Mutating a nanobody against an LprI-like domain

The target is the lysozyme inhibitor LprI-like N-terminal domain-containing protein from Bacillota, possibly just one domain of it.

Target sequence: MKIAASKSYELWDAELNKIYGVLKQNLSKNEMEALKQKQRQWINYRDSQAEEAFNSVGRGTMGPLLEMETKASLTKDRCYELVDLYMK

Starting nanobody, numbered sequentially along the chain: DVQLVESGGGLVQPGGSLRLSCAASGRTFSNYYMGWFRQAPGKEREFVVAIRPDGTTLDAVSLEGRFTISRDNAKNTVYLQINSLRPEDTAVYYCASRLRFSRGGGFREKNFDYWGQGTLVTVSS

A model of the two together, with the target as the first chain:
Amino acid sequence: MKIAASKSYELWDAELNKIYGVLKQNLSKNEMEALKQKQRQWINYRDSQAEEAFNSVGRGTMGPLLEMETKASLTKDRCYELVDLYMK
Amino acid sequence: DVQLVESGGGLVQPGGSLRLSCAASGRTFSNYYMGWFRQAPGKEREFVVAIRPDGTTLDAVSLEGRFTISRDNAKNTVYLQINSLRPEDTAVYYCASRLRFSRGGGFREKNFDYWGQGTLVTVSS
Repeated sequence: MKIAASKSYELWDAELNKIYGVLKQNLSKNEMEALKQKQRQWINYRDSQAEEAFNSVGRGTMGPLLEMETKASLTKDRCYELVDLYMK
Repeated sequence: DVQLVESGGGLVQPGGSLRLSCAASGRTFSNYYMGWFRQAPGKEREFVVAIRPDGTTLDAVSLEGRFTISRDNAKNTVYLQINSLRPEDTAVYYCASRLRFSRGGGFREKNFDYWGQGTLVTVSS
């Protein structure tokens, strides 16, 4: 399960990087600076939520699994968010 | 289960401002994405703005920053401040929520599990 979650995170992270690259080419300088700030805020949110998921259980393999599943789910969400907000 | 009740709609003149409220009851509010959608006459419901559990926000770029969402976790309430109102902002405004680990990504209508009944905002021309 952790291997599947890690692969899912990697796939969505790659997709997020593709989307971000397209926006970097298409947005104005001011829009891109605002997006960079929102992206930093989102990264902090993602990592904070993943850490919370890790700490929500005691020991064994559940902590790392929940952490990775959380990162994958939030990264998938961010891909959809960017498309909806910027790419009609 | 979460129950959402919007309030604060009404008649306002162009250029005015309005603040909508969405009271949430039931389960813990703090783990939910909260958002606002709107539906103008004859149109499909569209996304306006959302707020994550940590208070960071997602805004529709086409609305030019005129819509500001905030949340008060102590009151289980979400607010929508609408500034510089235009006649095209006339719509029924809906509060919606979903868990951060929803079945679908993003803020598409189908990804939100709980909806209020809506509050009408009319911008007179």

Every structure and outcome here is a computer prediction, not a laboratory measurement.

Problem: Trial 1 is R52V+D59L, both in the binder's CDR2. R52 lies against target W42 and Y45 and forms a salt bridge with E81, despite the like-charged R78 nearby. D59 grazes target L85. Does the pair improve binding?

Solution: No, predicted binding is far worse, and the variant cannot be placed reliably. Valine probably lacks the reach and charge that let arginine span the aromatic rings and E81, though D59L may share the blame.

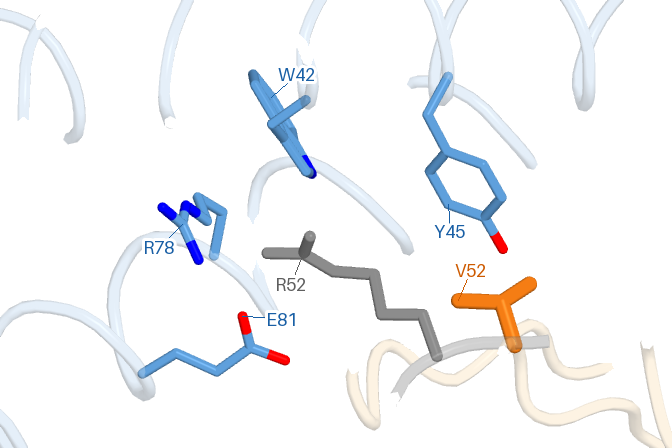
R52V near target W42, Y45, R78 and E81, with the old side chain gray, the new one orange and target residues blue. Each close-up shows one of several predicted models, with close polar atoms joined by dashes; the text goes by what most predictions agree on, which may be fewer bonds.

Problem: Trial 2 is P53Y+R103W. P53 in CDR2 rests on target Y45, and R103 in CDR3 brushes target K76. Is this harmful or helpful?

Solution: Very harmful in the prediction, with no dependable binding position. Losing proline may loosen CDR2, or either large ring may fit poorly.

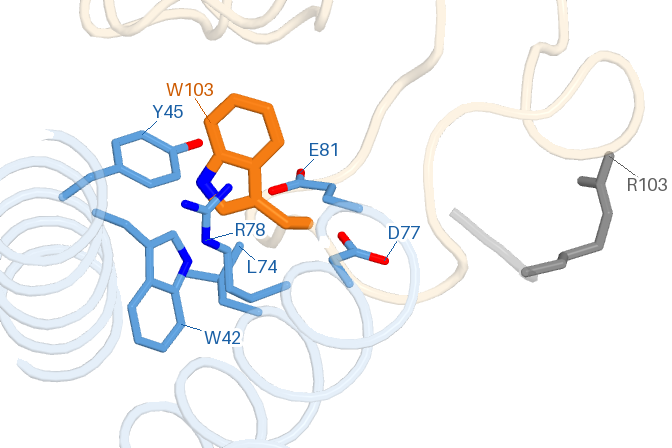
R103W laid onto the earlier design's pose, with target W42, Y45, L74, D77, R78 and E81.

Problem: Trial 3 is Y33A+G106Y. Y33 in CDR1 lightly touches target Y45, L74, D77 and E81, while G106 in CDR3 skims target D77, Y80 and E81. Does the binder hold on any differently?

Solution: Yes, it is predicted to lose hold, and its placement is uncertain. Alanine may leave a gap, and tyrosine may crowd a spot suited to glycine.

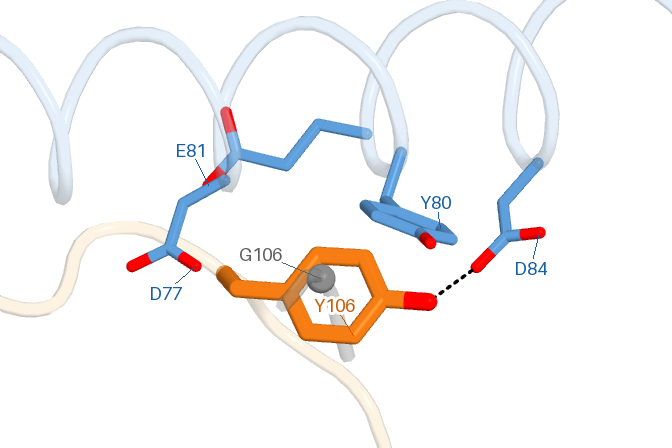
G106Y beside target D77, Y80, E81 and D84.

Problem: Trial 4 is Y33M+D54L. Y33 makes the same light contacts, and D54 in CDR2 sits against target Y45. Does binding improve?

Solution: No, computed binding is worse, and the pose is unreliable. Both trials that replace Y33 fare badly, hinting that its ring matters, but neither changes it alone.

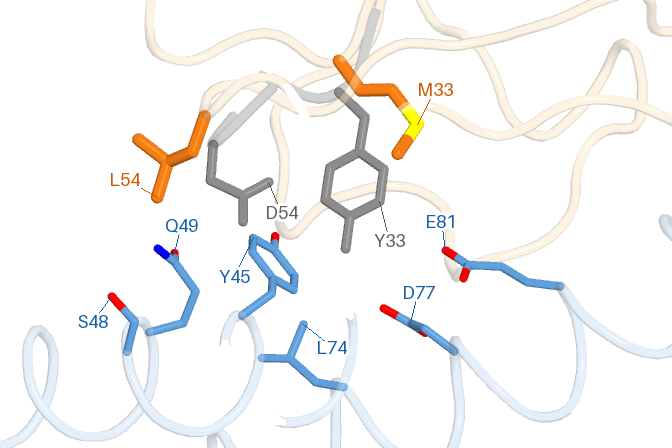
Y33M+D54L among target Y45, S48, Q49, L74, D77 and E81.

Problem: Trial 5 is R52W+F107R. R52 spans target W42, Y45 and E81, and F107 in CDR3 lies across target E81, D84 and L85. Harmful or helpful?

Solution: The prediction is strongly harmful, with no settled pose. Tryptophan cannot form the salt bridge, and arginine may be a poor partner for the target's nonpolar L85.

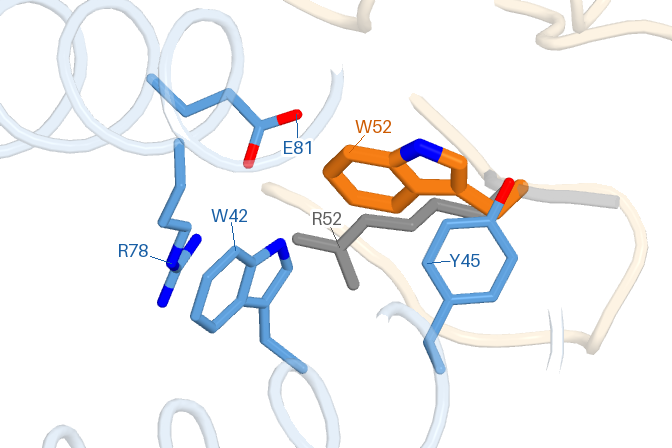
R52W laid onto the earlier design's pose, with target W42, Y45, R78 and E81.

Problem: Trial 6 is R52V+R108L. R52 pairs with target E81, and R108 in CDR3 with target D84. Does the binder's grip change?

Solution: Yes, the modelled grip is much weaker, and the docking is doubtful. Two positive charges facing an acidic surface disappear together, a plausible cause.

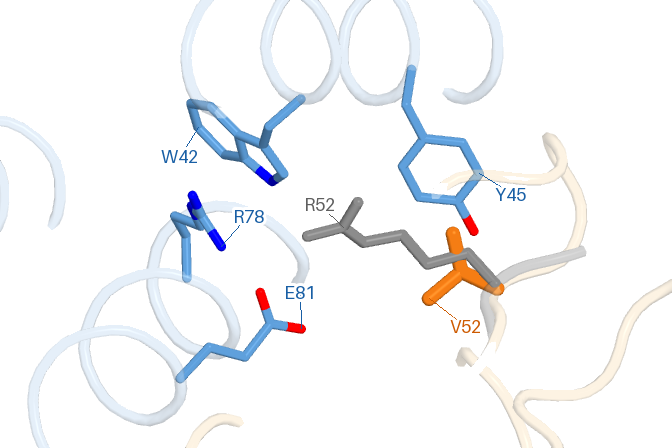
R52V laid onto the earlier design's pose, near target W42, Y45, R78 and E81.

Problem: Trial 7 is F107L+R108N. F107 covers target E81, D84 and L85, and R108 makes its salt bridge to D84. Does the binder bind better?

Solution: Yes, predicted binding rises greatly, and this becomes the current lead. L107 nestles against target E81 and L85 and forms a backbone hydrogen bond with D84, which N108 only grazes. Binder Y33 now leans on target Y45, and binder D59 gains a salt bridge with target K38. The smaller leucine may let the whole binder seat better, though the two mutations are not separated.

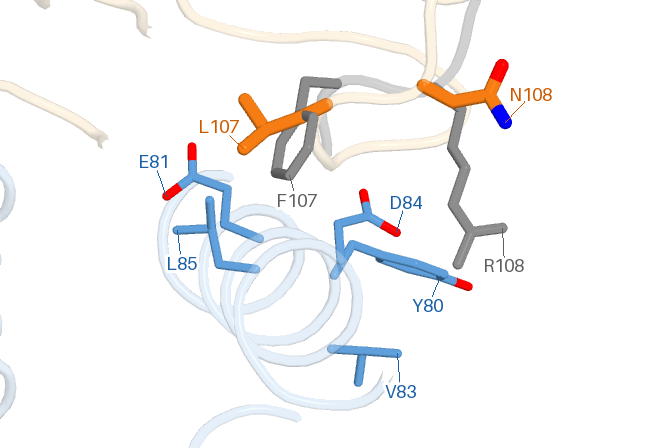
F107L+R108N beside target Y80, E81, V83, D84 and L85.

Problem: Trial 8 is F101R+L107F, both in CDR3. In the current lead, F101 rests on target T70, S73 and L74, and L107 contacts target E81, D84 and L85. Is the pair harmful or helpful?

Solution: Very harmful by prediction, leaving no trustworthy pose. A charge may be unwelcome beside target L74, and restoring phenylalanine may undo the improved fit at 107.

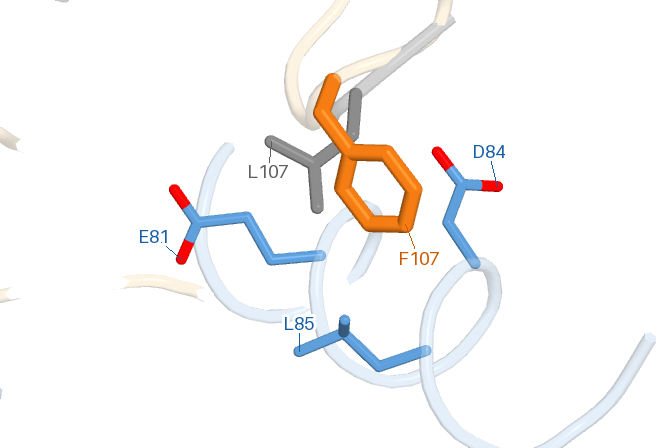
L107F next to target E81, D84 and L85.

Problem: Trial 9 is R52M+L107S. R52 touches target Y45 and pairs with E81, while L107 covers target E81 and L85. Does the hold differ?

Solution: Yes, the expected hold is far weaker, and the binder's position is unclear. Methionine offers length without charge, and serine little nonpolar surface, so both sites probably lose something useful.

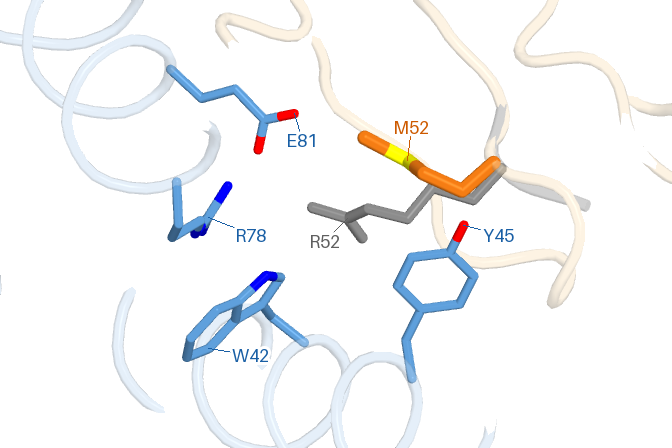
R52M laid onto the earlier design's pose, with target W42, Y45, R78 and E81.

Problem: Trial 10 is D59V+G106H. D59 forms a salt bridge with target K38, and G106 a backbone hydrogen bond with target D77. Does binding go up?

Solution: No, predicted binding falls sharply, with no reliable placement. Valine cannot pair with lysine, and histidine, like tyrosine earlier, may be too large where the backbone approaches the target helix.

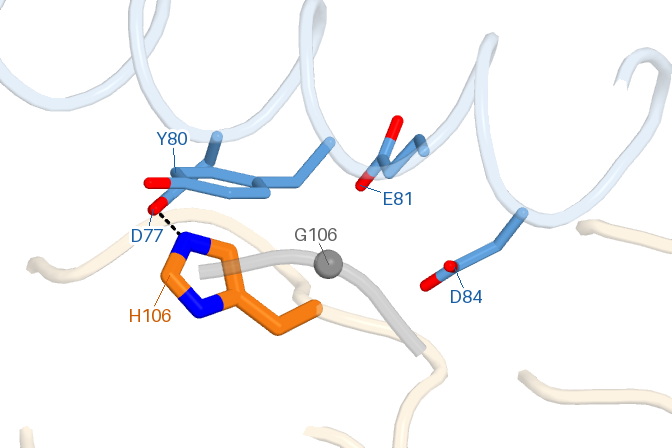
G106H near target D77, Y80, E81 and D84.

Problem: Trial 11 is L58D+R98Y. L58 in CDR2 lies against target E81 and L85, and R98 in CDR3 forms salt bridges with target D77 and E81. Harmful or helpful?

Solution: Harmful, as computed. D58 keeps touching target L85 and pairs with R78, but sits near the like-charged E81, which Y98 only skims. Binder D59 loses target K38, and binder R100 loses target Q49 while gaining L74. The new salt bridge apparently cannot repay those lost.

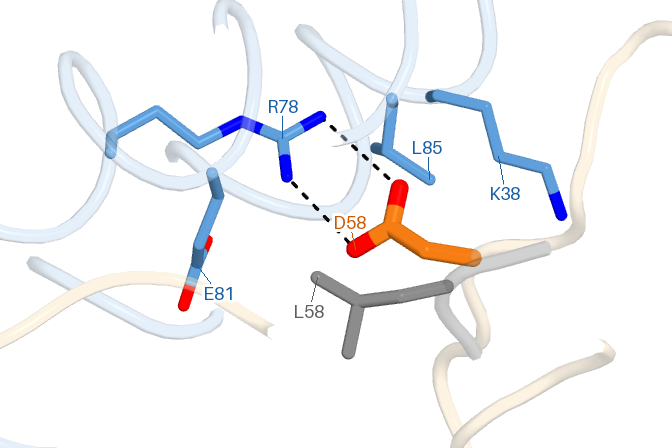
L58D among target K38, R78, E81 and L85.

Problem: Trial 12 is D54G+L58E. D54 rests on target Y45, and L58 on target E81 and L85. Does the binder hold on differently?

Solution: Not really. Predicted binding is about the same, and the current lead stays. G54 hardly reaches target Y45. E58 still touches target L85 and pairs with R78, an attraction perhaps offset by nearby E81. Binder N108 adds a backbone hydrogen bond to target D84. Both mutated positions seem tolerant, unless their effects cancel.

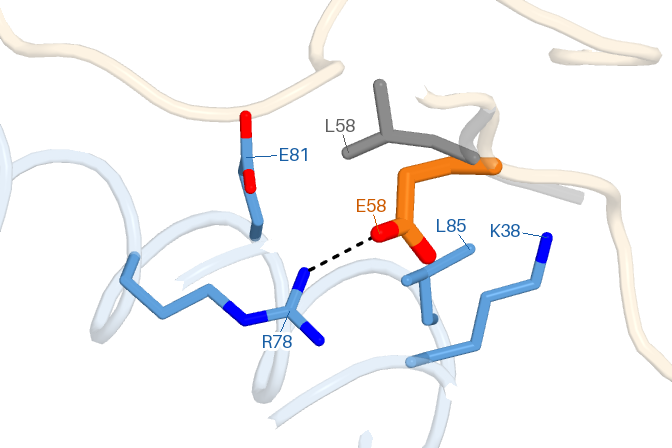
L58E among target K38, R78, E81 and L85.

Problem: Trial 13 is G104Y+L107R. G104 in CDR3 brushes target Y80, and L107 sits on target E81 and L85. Is binding better?

Solution: No, it is predicted to be far worse, and no pose is convincing. Arginine at 107 again accompanies a large loss despite the acids nearby, suggesting a nonpolar preference, though replacing glycine could also distort the loop.

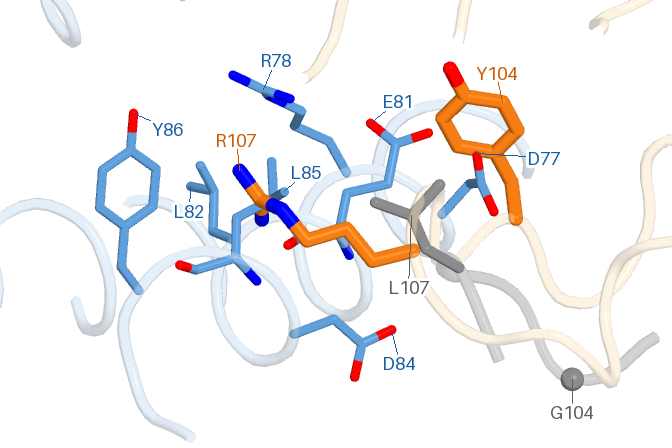
G104Y+L107R laid onto the earlier design's pose, with target D77, R78, E81, D84, L85 and Y86.

Problem: Trial 14 is F101V+L107F. F101 covers target T70, S73 and L74, and L107 contacts target E81, D84 and L85. Harmful or helpful?

Solution: Very harmful in the model. V101 only grazes target S73. F107 touches all three target neighbours and keeps the backbone hydrogen bond to D84, yet binder Y33 slips off target Y45. Valine is probably too short, and phenylalanine at 107 may shift the binder's seating.

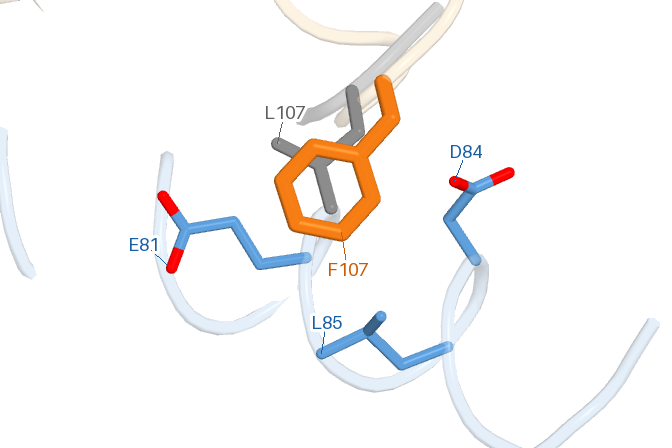
L107F against target E81, D84 and L85.

Problem: Trial 15 is R100N+G105P, both in CDR3. R100 lies against target Q49, hydrogen bonds to it and forms a salt bridge with E52. G105 skims target D77 and Y80. Does the grip change?

Solution: Yes, the predicted grip is better, making this the current lead. N100 has no steady contact, while P105 presses against target K76, D77 and Y80. Binder F101 trades target T70 for D77, and framework V61 gains contact with target E31 and a backbone hydrogen bond with L85. Proline plausibly adds surface and stiffens the loop, although it is not tested alone.

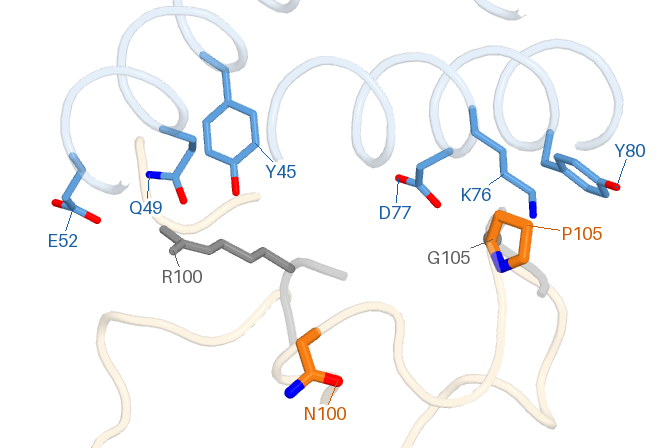
R100N+G105P with target Y45, Q49, E52, K76, D77 and Y80.

Problem: Trial 16 is L58E+R98Q. L58 rests on target E81 and L85, and R98 pairs with target D77. Does binding improve?

Solution: No, computed binding is far worse. E58 again pairs with target R78 close to E81, and Q98 makes no lasting contact. Binder Y33 gains a hydrogen bond to target E81, but V61 loses its bond to target L85, and P105 and L107 lose close contact with target K76 and D84, respectively. Since L58E was tolerated in trial 12, losing R98's charge is the likelier cause.

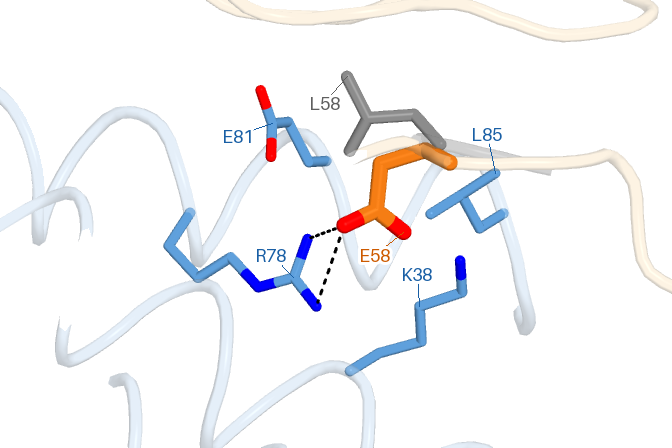
L58E near target K38, R78, E81 and L85.

Problem: Trial 17 is N100Y+N108R. N100 has no steady partner on the target, and N108 only brushes target D84. Is this harmful or helpful?

Solution: Helpful in the prediction, and it becomes the current lead. Y100 settles on target S73 and L74, and R108 lies along target D84, restoring that salt bridge. Binder F101 gives up target L74 and D77, and V61 loses its backbone bond to target L85. Tyrosine seems to take over F101's patch, though either mutation could supply the gain. The return of R108 also points to F107L as the likelier source of the gain in trial 7.

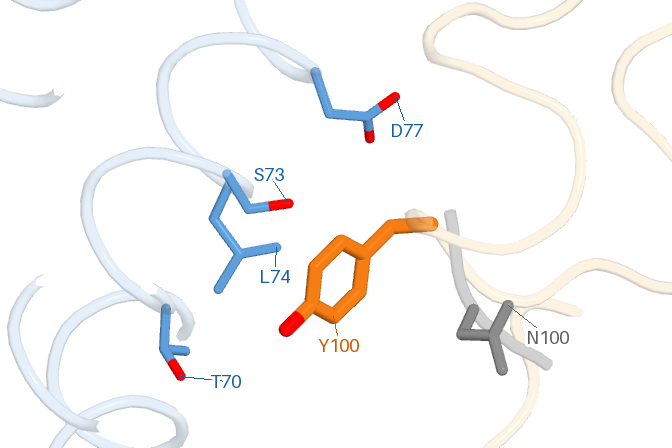
N100Y beside target T70, S73, L74 and D77.

The trial 17 design is the best overall. It carries R100Y+G105P+F107L relative to the start and is predicted to bind far better, with a confidently modelled interface.

Final sequence: DVQLVESGGGLVQPGGSLRLSCAASGRTFSNYYMGWFRQAPGKEREFVVAIRPDGTTLDAVSLEGRFTISRDNAKNTVYLQINSLRPEDTAVYYCASRLYFSRGPGLREKNFDYWGQGTLVTVSS

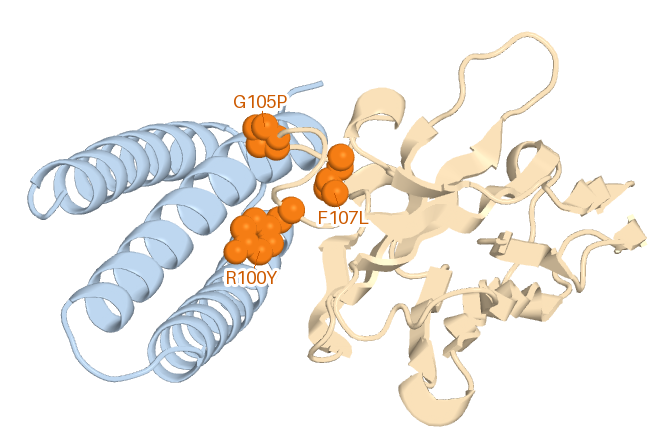
The final complex, with the target pale blue, the binder pale orange and side chains that differ from the start as orange spheres.

On this helical target, the predictions favor arginines at binder positions 52, 98 and 108, facing the acidic D77, E81 and D84. R52 and R98 appear the hardest to spare. They also favor leucine at 107 against target E81 and L85, proline at 105 against target D77 and Y80, and an aromatic ring at 100 or 101 over target S73 and L74. Binder Y33 and P53 on target Y45, and binder D59 opposite target K38, look worth keeping, while 54 and 58 allow some change.

The predictions argue against removing the charge at 52 or 98, adding bulk at glycines 104 and 106, and placing phenylalanine, serine or arginine at 107. Every trial changes two residues, so each single-position preference remains an inference.